# An antibody Fv at the surface of a Bacillales methyltransferase

The starting design was an antibody Fv that sat across helical and strand surfaces of a Bacillales methyltransferase, with its CDR-H3 loop in the middle of the site. Nothing was measured experimentally; all structures and outcomes described here were computed.

Target sequence, possibly a single domain: MARKISLYVDVPAVGQTLNFLVPGSMKVGNIIDLIVKIIHEEFHGIQAKKRGLMLVDTKNKVILNKNFNCLELDIHDGSNLMLM

Starting design: VH: DVQLQESGPGLVKPSQSLSLTCSVTGYSTSSYILYSWIRQFPGNKLEWMGYINGGGSTYFNPSLKSRFSITRDTSKNQFFLKLNSVTTEDTATYYCTRYIIFLPISFFWGQGTSVTVSS VL: DIQLTQTTSSLSASLGDRVTISCRASQDIYRYLNWYQQKPDGTVKLLIYYASNLKSGVPSRFTASGSGRDYSLAISNLEQEDIATYFCQQFDNYPWTFGGGTKLEIK

Modelled complex:
């Protein structure tokens, strides 16, 4: 059974770092869309951009390719990312 | 923040059915949101009873066998508990909850409603 | 079902003390564990999610740690408002299960 991967995502639009648990097989592009949808549902009144958003691995200073998943990108539990 | 409020009768006779309502602010139909019932027996033991997700799929704790069901009315922002053939052992405080499976901080509880099963 | 054991059912401590509450799972739960505070009036609050993350608004004197089967909640500088029952809960596998609770009283 594949465990979910724990990501700490800094979301400047909310002013918080949020802990997301996502399937390792979920493509980064889908993770971005999911985070935006959850932000709109949970942080009423926040207007997050829908276009041009990226997930950045802040430790390694790498923009994550939207067409790959966390397993393919070797992203592990506890990774610190930024949605920008 | 999401608010949840339980409502229903506080007293039910044995062998009857228990029905409770949970009203939720901003009821979402996203399939990754779980709307659940939890009960707390006298003596503090907690039992997670099961969920209905935003898409309408359900999971029920096997300990309740086929006596338990959860339904919803999304137009009223409500989901419901039904427990058939109750006994005094079903006396408990019943809580409804809402949880986003991808965001563990988003776990909210209602205030709870006390139900006594007695003749 | 995954069993969670809180071996201490009640604790008595003084204001300003530090206490630690333990929770042991019957199998590895991979940090899929929450801690809740239940006040005497029955209200339930999430304190700690995913083993060690403090929910916003919870005082920093609450900390938690653990992995595998063994998890703990620590409360430092105990205050009167900390009178409550503390529960652990796993969300690794359905059905979700709770520990038996630890009731904290302050002398």
């Amino acid at each position: 059974m594949a465990r979910k991967i724990s990501l700490y995502v800094d979301v400047p639009a909310v002013g918080q770092t949020l802990n997301f648990l996502v399937p390792g097989s979920m493509k980064v592009g889908n993770i971005i869309d999911l985070i935006v949808k959850i932000i709109h549902e949970e942080f009423h009144g926040i207007q997050a951009k829908k276009r041009g958003l990226m997930l950045v691995d802040t430790k390694n200073k790498v923009i994550l390719n939207k067409n790959f998943n966390c397993l393919e990108l070797d992203i592990h539990d506890g990774s610190n990312l930024m949605l920008m | 923040d999401v608010q949840l409020q339980e409502s229903g009768p506080g007293l039910v006779k044995p062998s009857q059915s228990l029905s409770l309502t949970c009203s939720v602010t901003g009821y979402s139909t996203s399939s990754y949101i779980l709307y659940s019932w939890i009960r707390q027996f006298p003596g503090n033991k907690l039992e997670w009873m099961g969920y209905i997700n935003g898409g309408g799929s359900t999971y029920f704790n096997p300990s309740l066998k086929s006596r338990f069901s959860i339904t919803r009315d999304t137009s009223k922002n409500q989901f419901f508990l039904k427990l058939n053939s109750v006994t005094t052992e079903d006396t408990a405080t019943y809580y409804c909850t809402r949880y986003i499976i991808f965001l563990p901080i988003s776990f909210f509880w209602g205030q709870g409603t006390s139900v006594t099963v007695s003749s | 079902d995954i069993q969670l054991t809180q071996t201490t059912s009640s604790l008595s401590a003084s204001l300003g003390d530090r206490v630690t509450i333990s929770c042991r799972a019957s199998q590895d739960i991979y940090r899929y564990l929450n801690w809740y505070q239940q006040k005497p009036d029955g209200t339930v609050k999430l304190l700690i999610y995913y083993a060690s993350n403090l929910k916003s608004g919870v005082p920093s004197r609450f900390t938690a740690s653990g992995s595998g089967r063994d998890y703990s909640l620590a409360i430092s500088n105990l205050e009167q408002e900390d009178i409550a029952t503390y529960f652990c809960q796993q969300f690794d596998n359905y059905p979700w299960t709770f520990g038996g609770g630890t009731k904290l009283e302050i002398k």

Numbering is sequential along each chain. The prefixes H: and L: mark the antibody's heavy and light chains, and unprefixed residues belong to the target.

In CDR-H3, H:Phe102 lay against Pro23, Leu34 and Ile38 and shared a backbone hydrogen bond with Leu21, while H:Leu103 rested on Phe20. On the helix, CDR-H1 hydrogen-bonded to Glu41, and H:Arg98 and H:Ser106 held Glu42. The light chain covered the strands around Ser6, Tyr8, Asn19 and Leu21.

## CDR-H3 and the strand surface

The first variant changed H:leucine 103 to phenylalanine and L:asparagine 53 to isoleucine. Our calculations indicated that this strongly disfavored complex formation. The leucine had touched Phe20, and the asparagine had made a hydrogen bond to Tyr8 that an isoleucine side chain cannot form. No reliable binding arrangement emerged, so the new contacts were unknown.

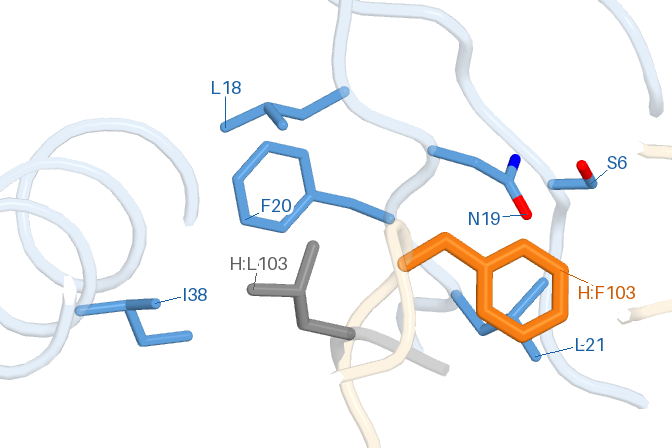
H:leucine 103 to phenylalanine, overlaid on the earlier pose near Phe20 and Ile38, with the old side chain gray, the new orange and target residues blue. Each close-up shows one of several predicted models, with close polar atoms joined by dashes; the text goes by what most predictions agree on, which may be fewer bonds.

With H:threonine 29 changed to asparagine and H:isoleucine 100 to valine, predicted affinity went up. Position H:29 made no lasting target contact before or after. Valine, one carbon smaller, kept the packing against Ile38 and Glu42, and H:Phe102 gained contact with Lys4, perhaps because the loop settled differently. Both changes were carried into the running best.

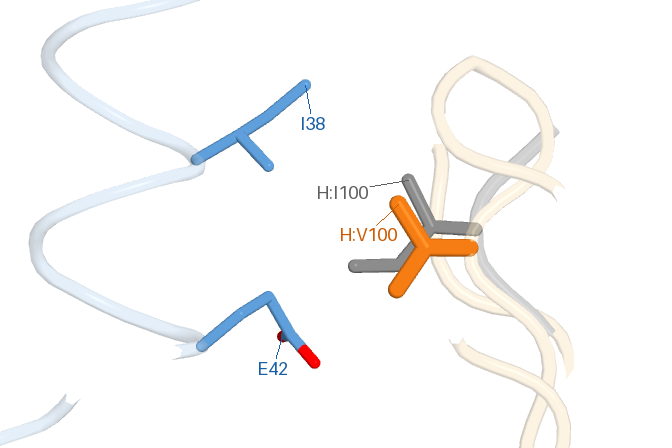
H:isoleucine 100 to valine, beside Ile38 and Glu42.

On this background, H:leucine 103 to phenylalanine with L:asparagine 53 to isoleucine was again predicted to be strongly affinity-reducing. In the running best, the leucine touched Phe20 and Ile38, and the asparagine hydrogen-bonded to Tyr8 and Asn19. The variant could not be placed with confidence.

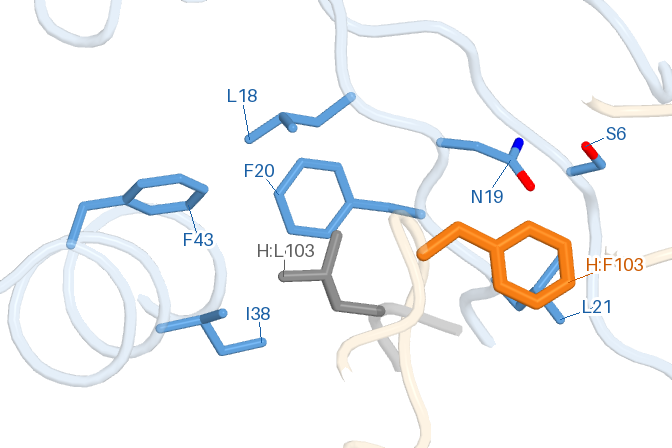
H:leucine 103 to phenylalanine, overlaid on the earlier pose near Phe20, Ile38 and Phe43.

Changing H:tyrosine 99 to phenylalanine and H:leucine 103 to phenylalanine strongly disfavored complex formation in our calculations. H:Tyr99 had no stable target contact to lose, yet the placement was again uncertain. The recurring H:Phe103 suggested that a rigid ring fitted poorly beside Phe20, although that change was never tested alone.

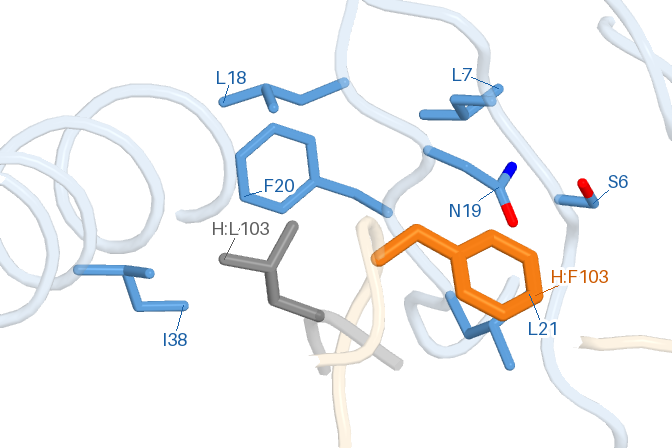
H:leucine 103 to phenylalanine, overlaid on the earlier pose near Leu18, Phe20 and Ile38.

For H:proline 104 to threonine with L:tyrosine 49 to leucine, predicted affinity fell sharply. Threonine stayed on Leu21 and added backbone and side-chain hydrogen bonds to Asn19, while L:Tyr50 reached Asp77. However, position L:49 lost Asn19 and L:Tyr32 lost Leu21. Proline's rigidity or the aromatic packing may have been worth more than the new bonds.

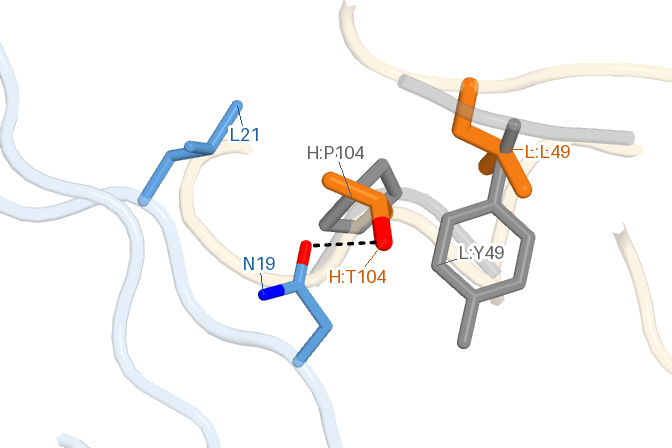
H:proline 104 to threonine and L:tyrosine 49 to leucine, beside Asn19 and Leu21.

## The helix and the rim of the site

The variant combining H:tyrosine 32 to histidine and H:isoleucine 101 to leucine was modelled as strongly affinity-reducing. The smaller histidine ring kept Lys37, Ile38 and the Glu41 hydrogen bond but no longer reached Leu34. Position H:101 went from grazing Lys4 and Leu21 to grazing Ile38. H:Phe102 gained packing on Leu21, but both it and H:Leu103 left Ile38, and H:Ser106 released Glu42, suggesting a looser hold on the helix.

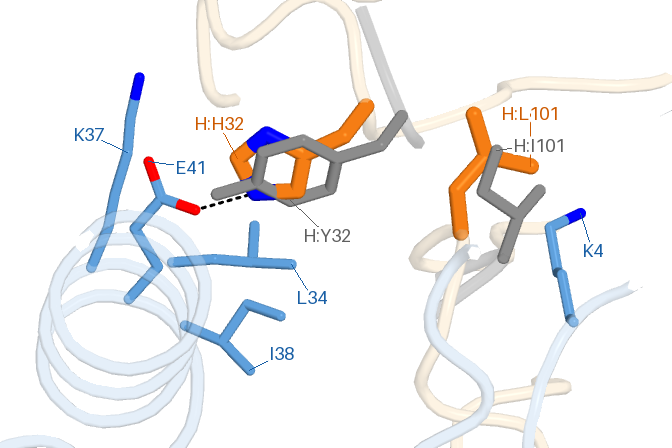
H:tyrosine 32 to histidine and H:isoleucine 101 to leucine, with Lys4, Leu34, Ile38 and Glu41.

Changing H:serine 28 to threonine and H:arginine 98 to histidine was calculated to disfavor the complex heavily. The serine had hydrogen-bonded to Glu41, and the arginine had formed a salt bridge with Glu42. Histidine, shorter and mostly neutral, would probably replace that bridge poorly, but there was no trustworthy structure to check.

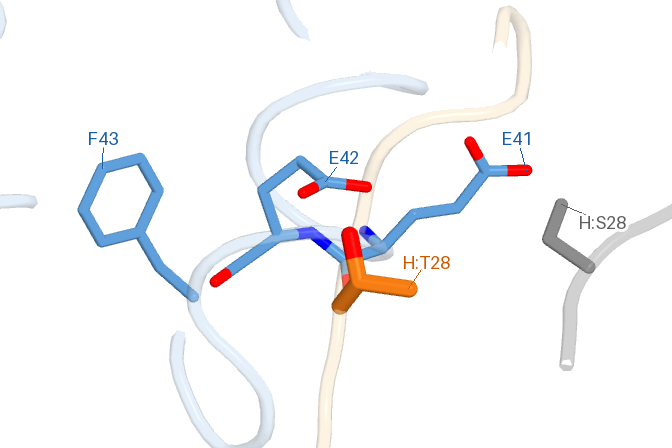
H:serine 28 to threonine, overlaid on the earlier pose near Glu41 and Glu42.

With H:tyrosine 32 changed to aspartate and H:valine 100 back to isoleucine, predicted affinity dropped steeply. The tyrosine had covered Leu34, Lys37 and Ile38, and the valine Ile38 and Glu42; the new contacts were unresolved. Since the starting design accommodated isoleucine, the likelier cause was aspartate, which removed a ring and brought negative charge near Glu41.

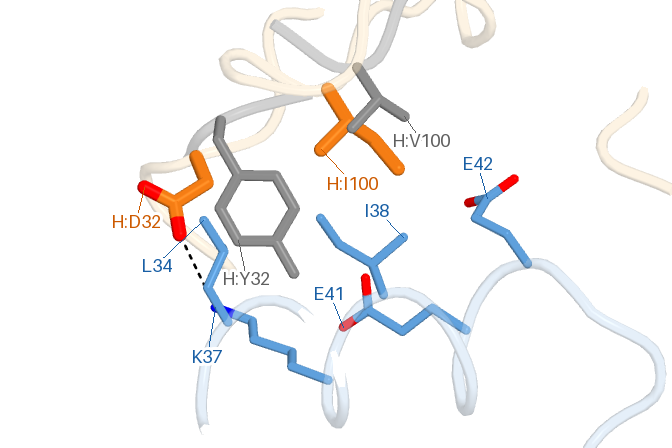
H:tyrosine 32 to aspartate and H:valine 100 to isoleucine, with Leu34, Ile38, Glu41 and Glu42.

Pairing H:tyrosine 32 to aspartate with L:tyrosine 32 to serine was also predicted to be severely affinity-reducing. Aspartate formed a salt bridge with Lys37 but gave up the tyrosine's packing and Glu41 bond, while serine lost Leu21. H:Phe102 shifted from Lys4 and Ile38 toward Leu21, Val22 and Met26, and H:Ser106 lost Glu42. The new charge pair apparently could not compensate.

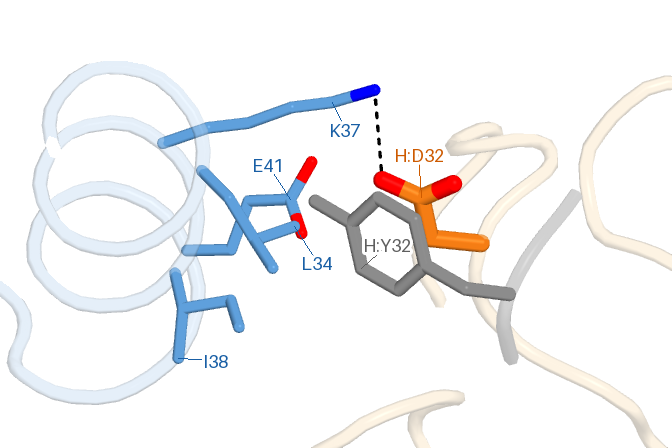
H:tyrosine 32 to aspartate, beside Leu34, Lys37, Ile38 and Glu41.

Our calculations indicated that H:isoleucine 101 to leucine with L:tyrosine 30 to lysine disfavored complex formation. Position H:101, formerly brushing Lys4 and Leu21, brushed only Lys4. The tyrosine's packing against Arg3 disappeared, plausibly because lysine offered that arginine a like charge in place of a flat ring.

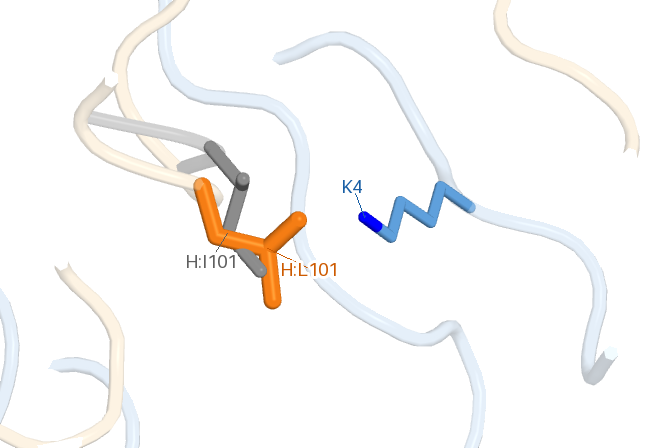
H:isoleucine 101 to leucine, beside Lys4.

For H:valine 100 to asparagine with L:asparagine 93 to arginine, predicted affinity rose. Position H:100 traded packing on Ile38 and Glu42 for a hydrogen bond to Glu42, whose carboxylate suits an amide donor. That bond may have driven the gain, since the other differences did not explain it: H:Phe102 lost Ile38, and position L:93, previously without a steady contact, put a positive charge near Arg3. Both changes joined the running best.

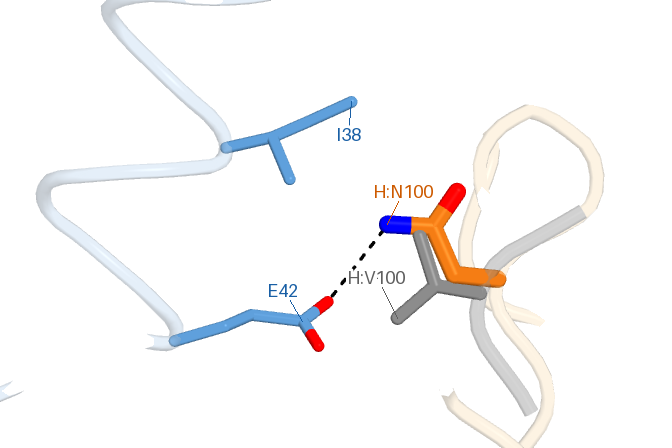
H:valine 100 to asparagine, beside Ile38 and Glu42.

Changing H:tyrosine 35 to tryptophan and H:asparagine 100 to tyrosine was computed to be strongly affinity-reducing. Neither residue at H:35 engaged the target steadily. H:Tyr100 packed along the helix and bonded to Glu41 instead of Glu42, while H:Tyr32 lost Ile38 and its own Glu41 bond, as though the rings competed. L:Asn53 also lost its bond to Asn19.

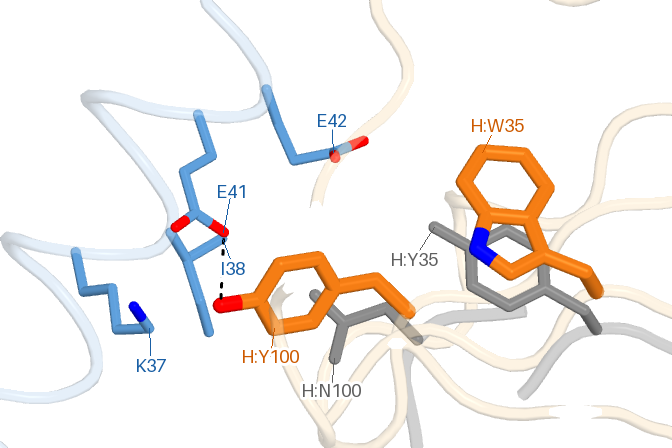
H:asparagine 100 to tyrosine and H:tyrosine 35 to tryptophan, with Ile38, Glu41 and Glu42.

In our calculations, H:serine 28 to threonine with H:serine 30 to threonine was roughly neutral toward complex formation. Position H:28 lost what had become a faint touch on Glu41, and the hydrogen bonds from H:30 to Lys37 and Glu41 faded to marginal contacts. These bonds seemed to contribute little, perhaps because water could replace them. The running best kept both serines.

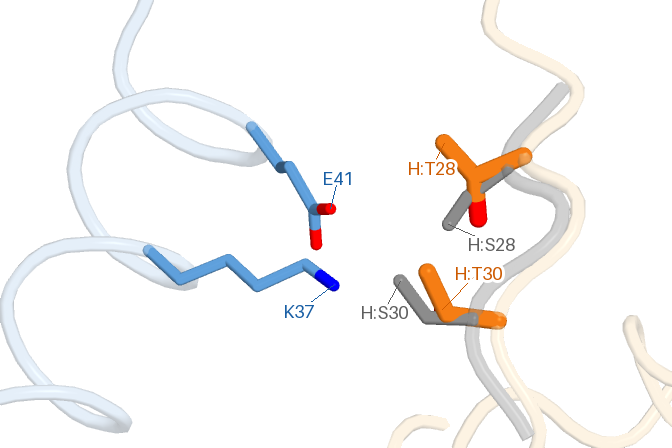
H:serine 30 to threonine and H:serine 28 to threonine, near Lys37 and Glu41.

## The hydrophobic center and its polar borders

With H:leucine 103 changed to isoleucine and L:tyrosine 32 to arginine, predicted affinity went up. Isoleucine, equal in size but branched nearer the backbone, kept Phe20 and Ile38 and added Leu18 and Phe43. Arginine gave up packing on Arg3 and Leu21, preserved a hydrogen bond to the Lys4 backbone and formed a salt bridge with Asp77. H:Phe102 regained Ile38, although H:Ser30 lost its bond to Glu41, H:Tyr32 its packing on Lys37 and L:Asn53 its bond to Asn19. Fuller hydrophobic packing, the charge pair or both could have been responsible, and both changes were kept.

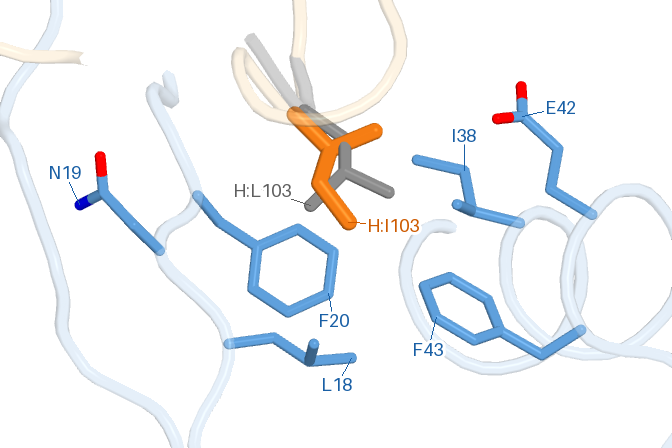
H:leucine 103 to isoleucine, among Leu18, Phe20, Ile38 and Phe43.

The combination of H:proline 104 to phenylalanine and H:serine 106 to leucine was predicted to be strongly affinity-reducing. Phenylalanine still touched Leu21, but leucine lay against Glu42 without serine's hydrogen bond, and H:Asn100 lost its bond there too. H:Phe102 exchanged Lys4 for Met26, and H:Tyr32 recovered Lys37. Covering a carboxylate while removing its polar partners was probably costly.

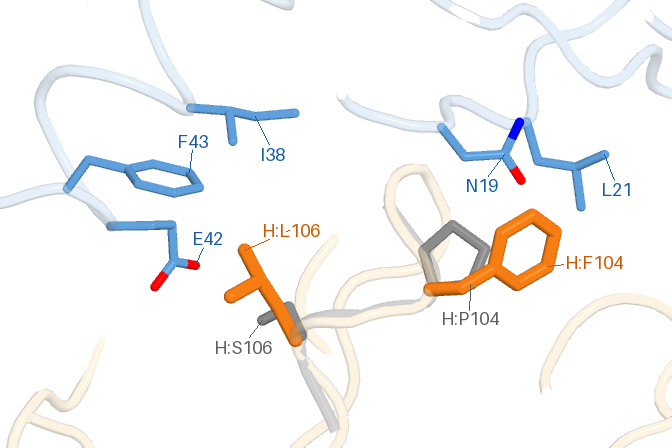
H:proline 104 to phenylalanine and H:serine 106 to leucine, near Leu21 and Glu42.

Changing H:asparagine 100 to methionine and L:tyrosine 50 to asparagine greatly disfavored the computed complex. Methionine could not donate the hydrogen bond to Glu42, and asparagine lacked the ring that had covered Ser6 and Leu21. Either loss could have mattered, and the prediction offered no dependable arrangement to inspect.

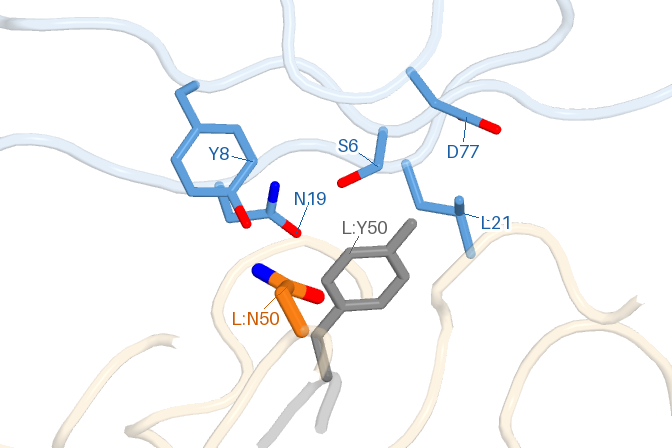
L:tyrosine 50 to asparagine, near Ser6, Tyr8 and Leu21.

## The whole interface

The overall best design carried H:threonine 29 to asparagine, H:isoleucine 100 to asparagine, H:leucine 103 to isoleucine, L:tyrosine 32 to arginine and L:asparagine 93 to arginine. It was predicted to bind far better than the start, with a confidently modelled interface.

Final design: VH: DVQLQESGPGLVKPSQSLSLTCSVTGYSNSSYILYSWIRQFPGNKLEWMGYINGGGSTYFNPSLKSRFSITRDTSKNQFFLKLNSVTTEDTATYYCTRYNIFIPISFFWGQGTSVTVSS VL: DIQLTQTTSSLSASLGDRVTISCRASQDIYRRLNWYQQKPDGTVKLLIYYASNLKSGVPSRFTASGSGRDYSLAISNLEQEDIATYFCQQFDRYPWTFGGGTKLEIK

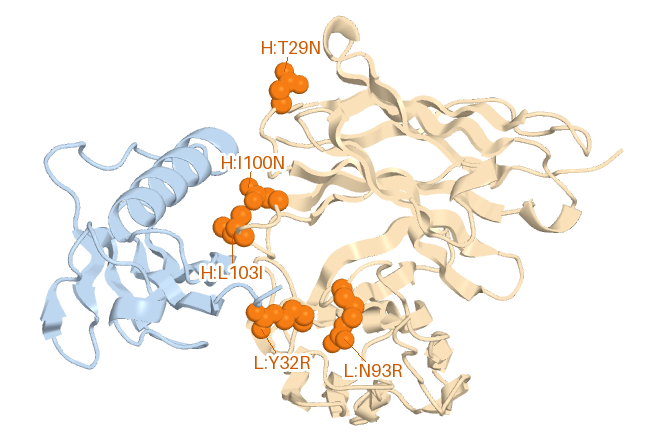
The final complex, with the target pale blue, the antibody pale orange and side chains that differ from the start as orange spheres.

The predictions favored a hydrophobic center, with H:Phe102 on Leu34 and Ile38, a branched aliphatic residue at H:103 against Phe20, and H:Pro104 on Leu21. Along the helix, they favored H:Tyr32 for both packing and bonding to Glu41, and H:Arg98 with the small donors H:Asn100 and H:Ser106 around Glu42. The preferred light chain kept tyrosines at L:30, L:49 and L:50, an amide at L:53 beside Tyr8, and arginine at L:32 facing Asp77.

They disfavored variants with phenylalanine at H:103, bulky residues at H:100, smaller replacements for H:Tyr32, or fewer polar partners for Glu42, even when new contacts appeared elsewhere. Because every variant paired two changes, these preferences at single positions remained inferences.